# Reshaping a minibinder's interface with TsaE

The binder in this post covers a mixed patch of TsaE, a tRNA threonylcarbamoyladenosine biosynthesis protein from the Parcubacteria group. The patch spans strands, helices and loops, with hydrophobic side chains set among lysines, arginines and glutamates. The 68-residue binder meets it with an opening loop and two helices.

Target sequence: MKYVSKSSQDTHQIAQDFLNTIQYHIGDSYVVALQGDLGSGKTAFTQEVGKILGVKENMHSPTFVIEKIYAIDFKNFKRLIHIDAYRLEKEQELLHLGWEEIIKEPENLIFLEWPENVSDIVPERARKIYFKFIDDTTREISFDEAQDKSYE

Starting binder: QPPDSWSLEDYSPSFREFLIENLLELLRQYRENRGSELAEFAERRIEYFRRVFRSLGLEEEFERAMRQ

Predicted starting complex, target first:
Amino acid sequence: MKYVSKSSQDTHQIAQDFLNTIQYHIGDSYVVALQGDLGSGKTAFTQEVGKILGVKENMHSPTFVIEKIYAIDFKNFKRLIHIDAYRLEKEQELLHLGWEEIIKEPENLIFLEWPENVSDIVPERARKIYFKFIDDTTREISFDEAQDKSYE
Amino acid sequence: QPPDSWSLEDYSPSFREFLIENLLELLRQYRENRGSELAEFAERRIEYFRRVFRSLGLEEEFERAMRQ
């Protein structure tokens, strides 16, 4: 599915459409990998997700602290974890921040910015959202349908 | 589990500061949300960081953060 956003209201609706594709899940955490260049709309999308899910704080990209945790109540999820790997140089840095423990918690909904910096440890099951800068007011956002076919 | 054989020399120059800033944020969340599931999760994360800081020779930095 491919969307064009020309406003925060468009991005809000796209975020709602994405969240509607998430099925109730029992198992490991739900990982959403956000891929795109600086200014492509990843943080703006994550802010709209936070608004939809009732996060009270402004969700800033946690580039300096790397990981931030927010309380939510959405399907089976109780925590939204926002991770920004922009400043990480090795996968082992994210491992030391507790990645393996975080991804084993089924109540964690994880939004990972800059997954390409830690590609070897991003699970294959991760949902991928692609962001492309078009112009000052326009972004392209694309994601595949939910990958339920892998549960045969 | 974090690797036992790694040292700070094996990471980026900023990684020590990433660890400290992340720990400080977890402590803030724990203290602001006491009695909640978020605080319980944050507490487990803080105990994980205790082990990481120890393995990297950063025990004093961990204890300093805990006192803030």

Every structure and binding effect here is computed rather than measured. Each design modifies the best one so far, the incumbent, and its changes carry forward only if it takes that place.

## Y11E, F18M, E21Q and L38K

Binder Tyr11 hydrogen-bonds to target His96, while Phe18, Glu21 and Leu38 lie against target Ile66, Phe64 and Ile69, respectively. What happens when all four change?

The calculation strongly disfavors the result. Glu11 loses the hydrogen bond and sits near target Glu93, probably repelling it. Met18 gives up target Leu88, Gln21 only grazes the surface, and Lys38 leaves target Ile69.

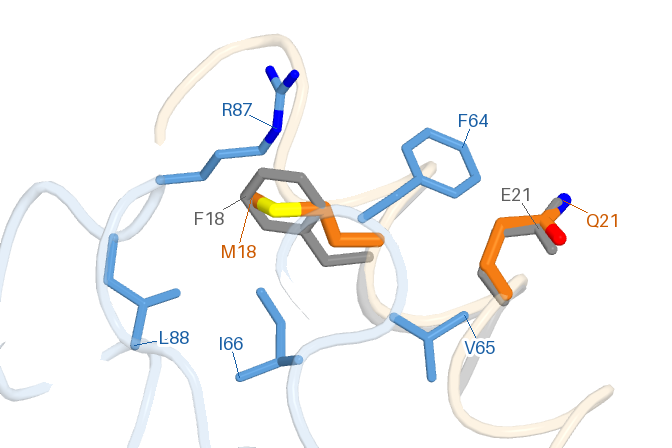
F18M and E21Q, with old side chains in gray, new ones in orange, and target residues including Phe64, Ile66 and Arg87 in blue. Throughout, dashed lines are the polar contacts of just the one model drawn; the discussion ignores those that don't recur across predictions.

## F18M, F41D, R44A and V52L

Binder Phe41 nestles among target Ile69, Arg79, Ile81 and Glu105, and Arg44 pairs with that glutamate. Phe18 and Val52 touch target Ile66 and His96, respectively. How does replacing them fare?

This design is heavily disfavored, and the binder cannot be placed reliably. Aspartate beside isoleucines is a plausible cost, though there are no dependable contacts to confirm it.

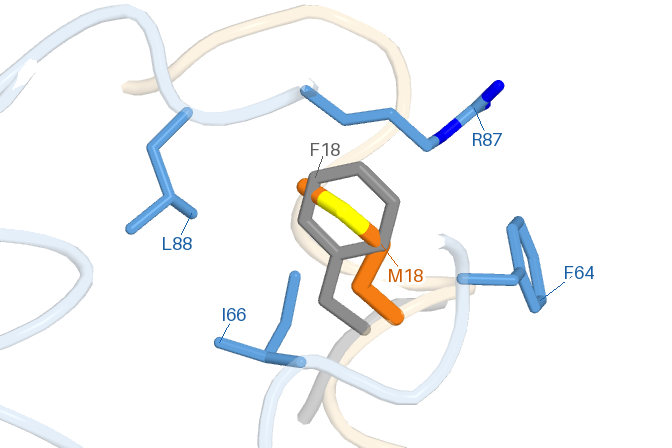
F18M beside target Phe64, Ile66, Arg87 and Leu88.

## E37Y and F49V

Binder Glu37 forms a salt bridge with target Lys78, and Phe49 rests on target Leu97. What do tyrosine and valine do here?

The pair is disfavored. Tyr37 still touches the lysine but has no charge to offer, and Val49 seems too short to reach the leucine.

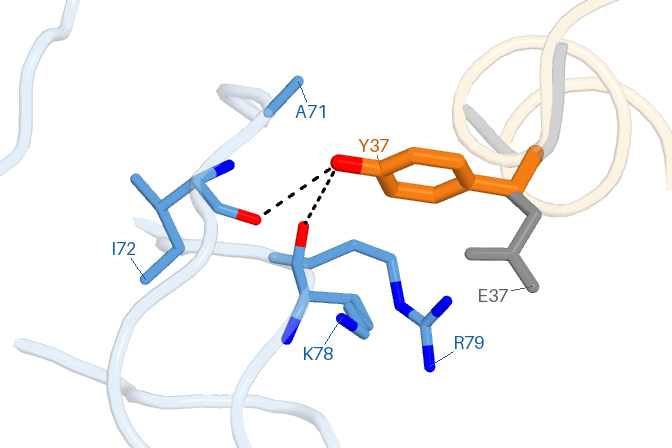
E37Y near target Ala71, Lys78 and Arg79.

## E37T and F41I

What if branched side chains replace binder Glu37, the partner of target Lys78, and Phe41, which covers target Ile69 and Ile81?

They are disfavored by a wide margin. Thr37 makes no lasting contact, and Ile41 keeps only target Arg79. Being hydrophobic may not be enough at position 41 without the ring's reach.

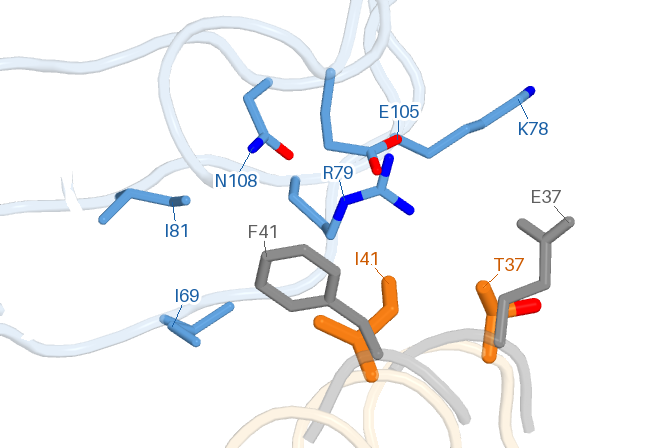
F41I and E37T with target Ile69, Lys78, Arg79 and Ile81.

## F18H and E37D

Binder Phe18 sits against target Ile66, Arg87 and Leu88, while Glu37 pairs with target Lys78. How do a polar ring and a shorter acid compare?

The calculation favors them, making this the new incumbent. His18 lets go of target Leu88 but touches target Phe64 and hydrogen-bonds to its backbone, which a phenylalanine side chain cannot do. Asp37 moves the salt bridge to target Arg79. Either new interaction could explain the gain.

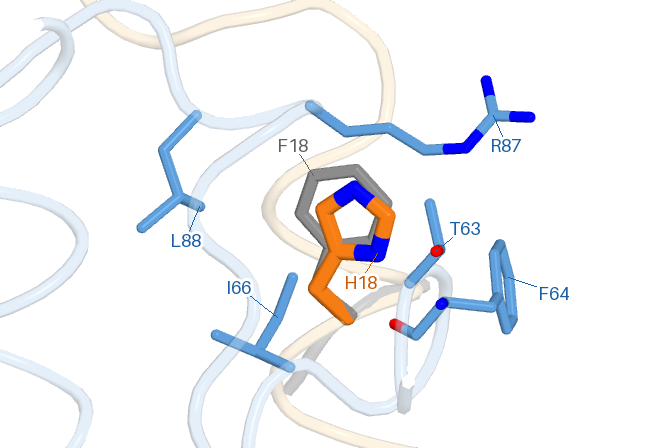
F18H among target Phe64, Ile66, Arg87 and Leu88.

## Q29F and R44L

Binder Gln29 hydrogen-bonds to the backbone of target Ile69, and Arg44 bridges to target Glu105. What comes of making both hydrophobic?

The exchange is disfavored. Phe29 lies against target Ile69 and Tyr70, but Leu44 finds no steady partner. The added packing apparently does not repay the lost polar interactions.

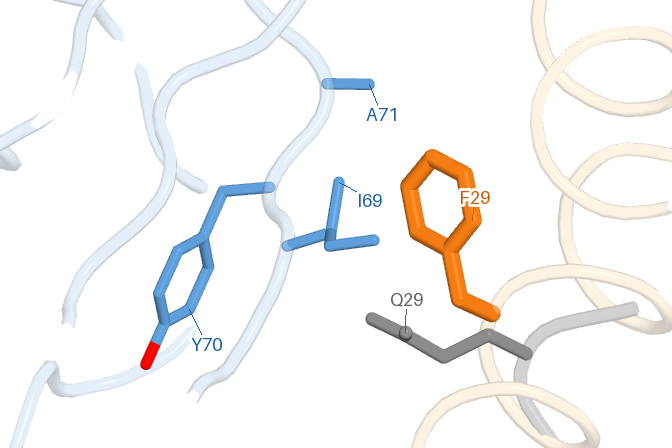
Q29F beside target Ile69, Tyr70 and Ala71.

## E25D and F41M

Binder Glu25 lies along target Lys68 and pairs with its charge, while Phe41 occupies the site around target Ile81. How do aspartate and methionine perform?

The calculation sharply disfavors them. Asp25 keeps the salt bridge but loses the packing. Met41 holds target Ile69 and Arg79 while missing Ile81 and Glu105, suggesting that a slender chain fills this site less fully than a ring.

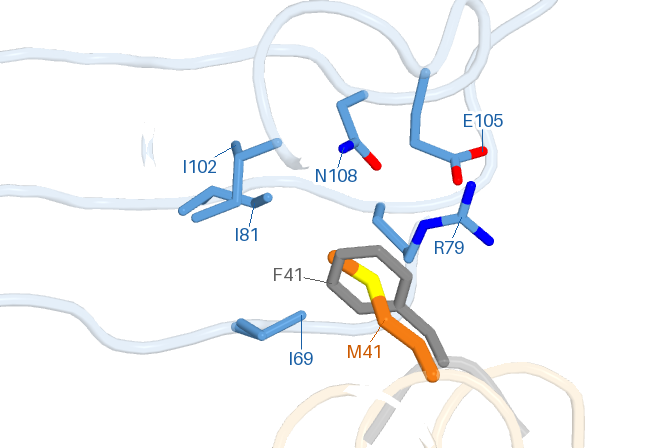
F41M with target Ile69, Arg79, Ile81 and Glu105.

## W6E, E17P, L38Q and F41V

In the incumbent, Trp6 just brushes target His96, Glu17 touches target Phe64, and Leu38 and Phe41 share target Ile69. What follows from changing them together?

The design is strongly disfavored, with no trustworthy arrangement of the complex. Proline may disturb the first helix, and the other changes all remove hydrophobic surface, but the cause remains uncertain.

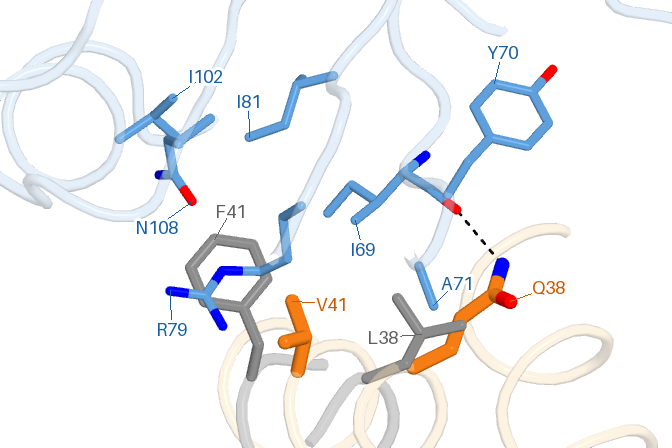
F41V and L38Q near target Ile69, Ala71, Arg79 and Ile81.

## E25D and F41L

Suppose binder Glu25 is again shortened beside target Lys68, and leucine replaces Phe41 over target Ile69 and Ile81. Where does that lead?

This too is heavily disfavored against the incumbent. Unlike the otherwise identical methionine version, it yields no reliable placement, perhaps because branched leucine adapts less readily to the site.

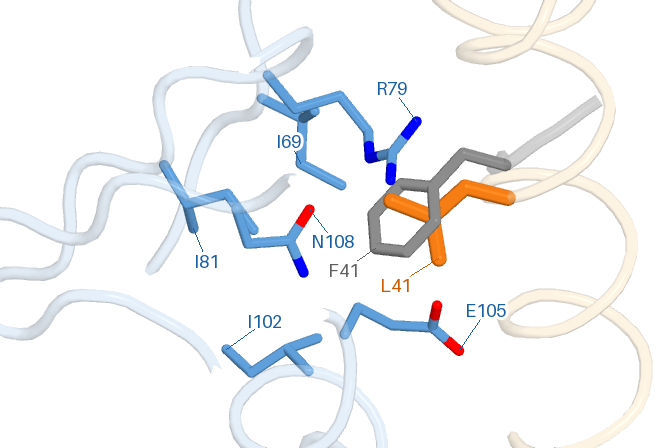
F41L amid target Ile69, Arg79, Ile81 and Asn108.

## R44A and F49L

Binder Arg44 pairs with target Glu105 but also lies near the positive target Arg79. Phe49 contacts target Leu97. Does trimming both matter?

The calculation has no real preference, so the incumbent stays. Leu49 still reaches target Leu97, as valine did not. Ala44 drops an attraction and a likely repulsion together, which may roughly cancel.

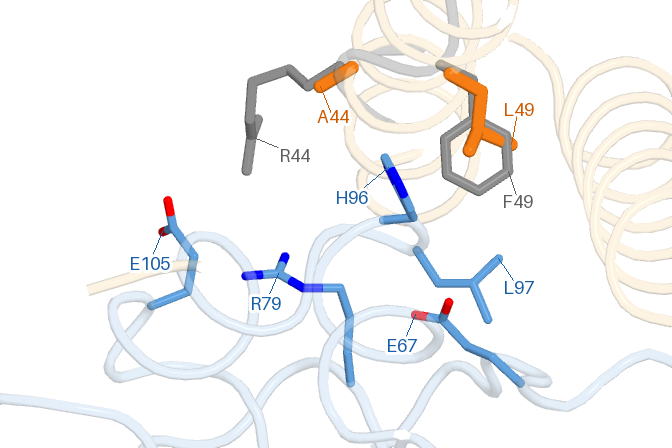
F49L and R44A with target Arg79, Leu97 and Glu105.

## P3L, E17L, E21Y and Q29T

Binder Pro3 has no stable contact in the incumbent. Glu17 and Glu21 both touch target Phe64, and Gln29 bonds to the backbone of target Ile69. How does this set of changes do?

It is favored and becomes the incumbent. Leu3 reaches target Gln92, Leu95 and His96. Leu17 meets target Phe64, and Tyr21 covers both that ring and target Val65, plausibly suiting these nonpolar residues better than glutamates do. Thr29 stays on target Ile69 without the hydrogen bond. No single change can be given the credit.

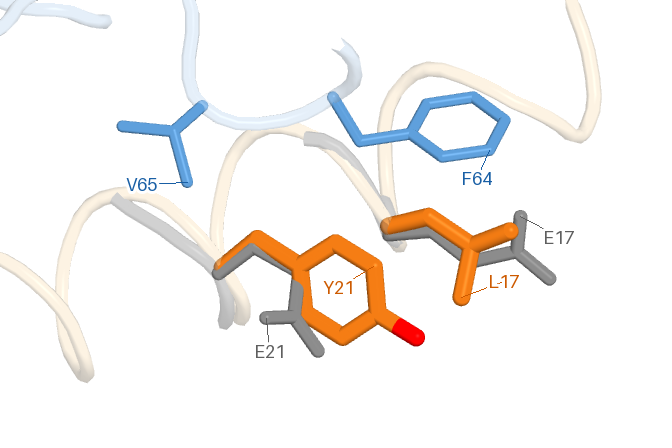
E21Y and E17L against target Phe64 and Val65.

## F15Y, D37N, F41L and R44Q

Binder Phe15 touches target Glu93 and His96, and Phe41 covers target Ile81. Asp37 and Arg44 pair with target Arg79 and Glu105, respectively. What is the effect of fairly conservative swaps at each?

Together they are strongly disfavored. Tyr15 gains a hydrogen bond to the backbone of target Glu93 but loses the histidine. Both salt bridges vanish, and Leu41 retains only target Ile69 and Arg79. These losses probably add up.

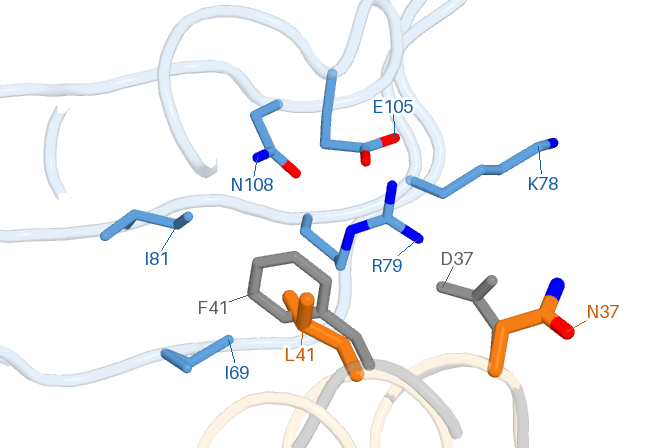
F41L and D37N beside target Ile69, Lys78, Arg79 and Ile81.

## L17P, Y21W, L38F and R51A

Binder Leu17 and Tyr21 share target Phe64, Leu38 spans target Ile69 to Ala71, and Arg51 bridges to target Glu101. What do a proline, two bulkier side chains and an alanine bring?

The calculation disfavors them by a large margin. Trp21 keeps its predecessor's partners, but Pro17 and Ala51 lose theirs. Phe38 reaches target Arg79 while binder Asp37 loses its salt bridge there, hinting at crowding.

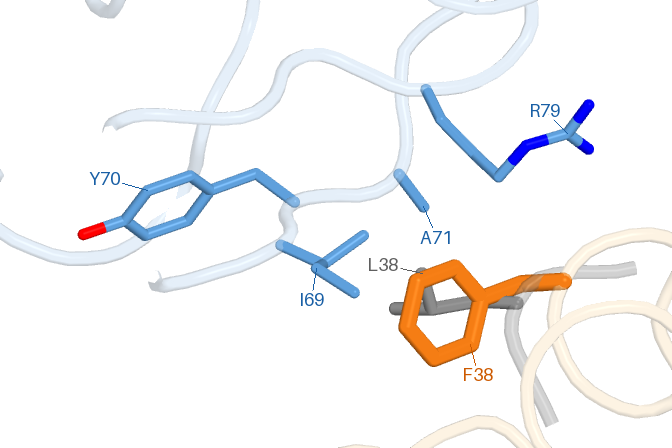
L38F with target Ile69, Tyr70, Ala71 and Arg79.

## D37E and A42R

Binder Asp37 touches target Lys78 and pairs with Arg79, whereas Ala42 scarcely reaches target Ile69. What if both grow longer?

The longer pair is disfavored. Arg42 hydrogen-bonds to the backbone of target Ile69, but binder Thr29 loses that residue and Glu37 has no steady contact. Glutamate did form a salt bridge in the starting binder, so its behavior likely depends on its neighbors.

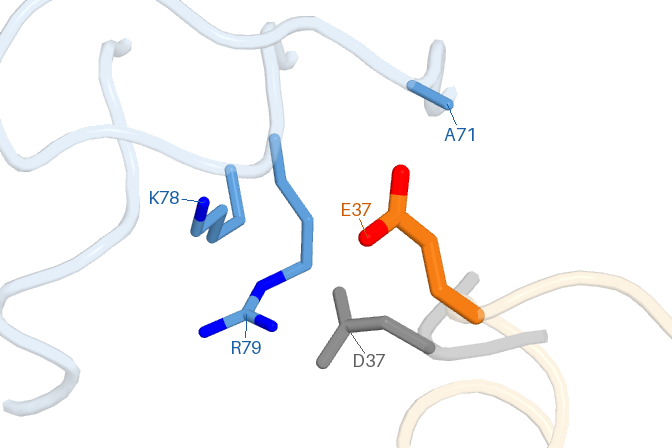
D37E near target Ala71, Lys78 and Arg79.

## S12P and S14E

Binder Ser12 only skims target Glu89 and Glu93, and Ser14 is at the edge of target Phe64's reach. How do proline and glutamate fare in their places?

They are neither favored nor disfavored, and the incumbent stands. Pro12 settles against target Glu89 and Lys90, while Glu14 makes no lasting contact. Extra packing at this spot seems to count for little.

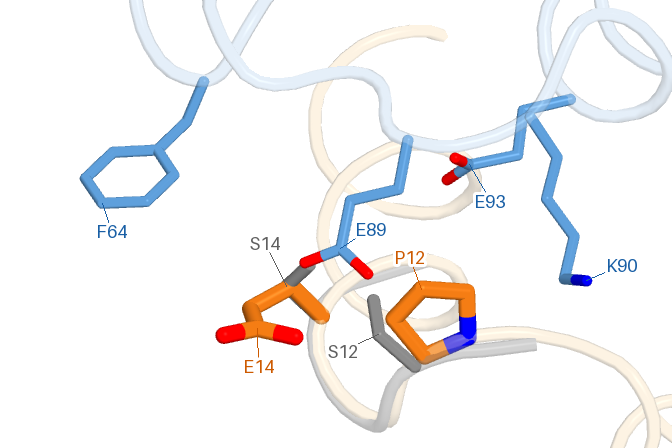
S12P and S14E with target Phe64, Glu89, Lys90 and Glu93.

## F41M and Y48N

Binder Tyr48 hydrogen-bonds to the backbone of target Leu95 and His96 and lies over Gly98 and Glu101. Binder Phe41 sits in its site by target Ile81. What happens without these two rings?

The design is disfavored. Asn48 hydrogen-bonds to target Glu101 but gives up the backbone bonds and packing, and Met41 again misses target Ile81. Thinner coverage at either site could be responsible.

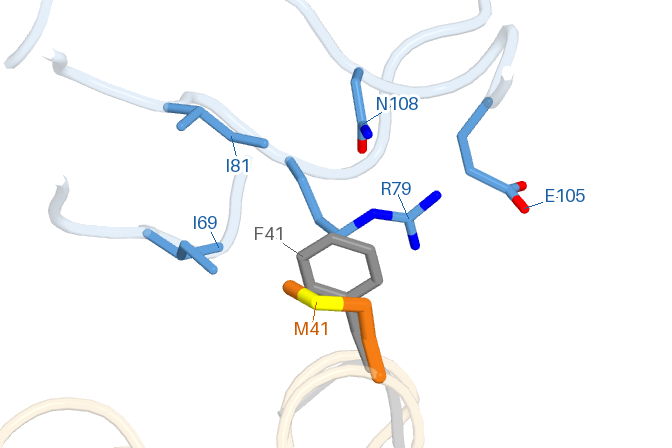
F41M among target Ile69, Arg79, Ile81, Glu105 and Asn108.

## The final design

The best design overall carries P3L, E17L, F18H, E21Y, Q29T and E37D. The calculation strongly favors it over the start, and its interface is predicted with confidence.

Final binder: QPLDSWSLEDYSPSFRLHLIYNLLELLRTYRENRGSDLAEFAERRIEYFRRVFRSLGLEEEFERAMRQ

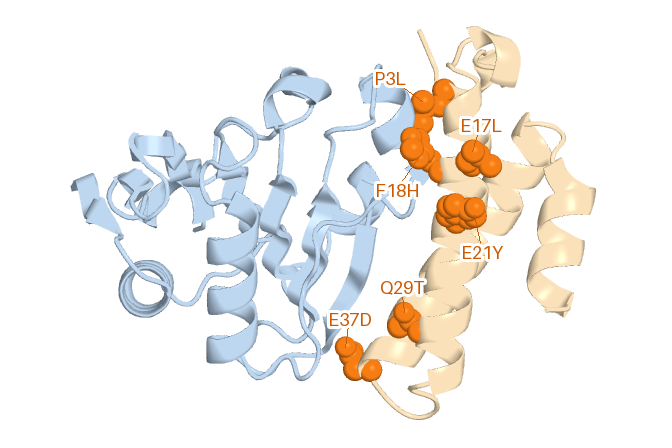
The whole final complex, with the target in pale blue, the binder in pale orange, and side chains that differ from the start as orange spheres.

## What TsaE wants from a binder

On the binder's second helix, the predictions favor phenylalanine at 41, broad enough to span target Ile69, Arg79 and Ile81. Every design replacing it loses ground, although each carries other changes too. The favored arrangement also has aspartate at 37 facing target Arg79, leucine at 38 on target Ile69, tyrosine at 48 bonding to the target backbone, and arginine at 51 paired with target Glu101. Position 49 appears to need a hydrophobic side chain that reaches target Leu97, either phenylalanine or leucine.

Along the opening loop and first helix, the predictions favor a combination of leucine at 3 and tyrosine at 11 against target His96, leucine at 17 and tyrosine at 21 around target Phe64, and histidine at 18 bonding to that residue's backbone. Binder Asn22 and Arg45 also make modelled hydrogen bonds to the target backbone, but neither is tested.

The disfavored combinations suggest avoiding smaller or charged replacements at 41, an acid at 11 beside target Glu93, proline at 17, valine at 49, and the loss of charge at 37 or 51.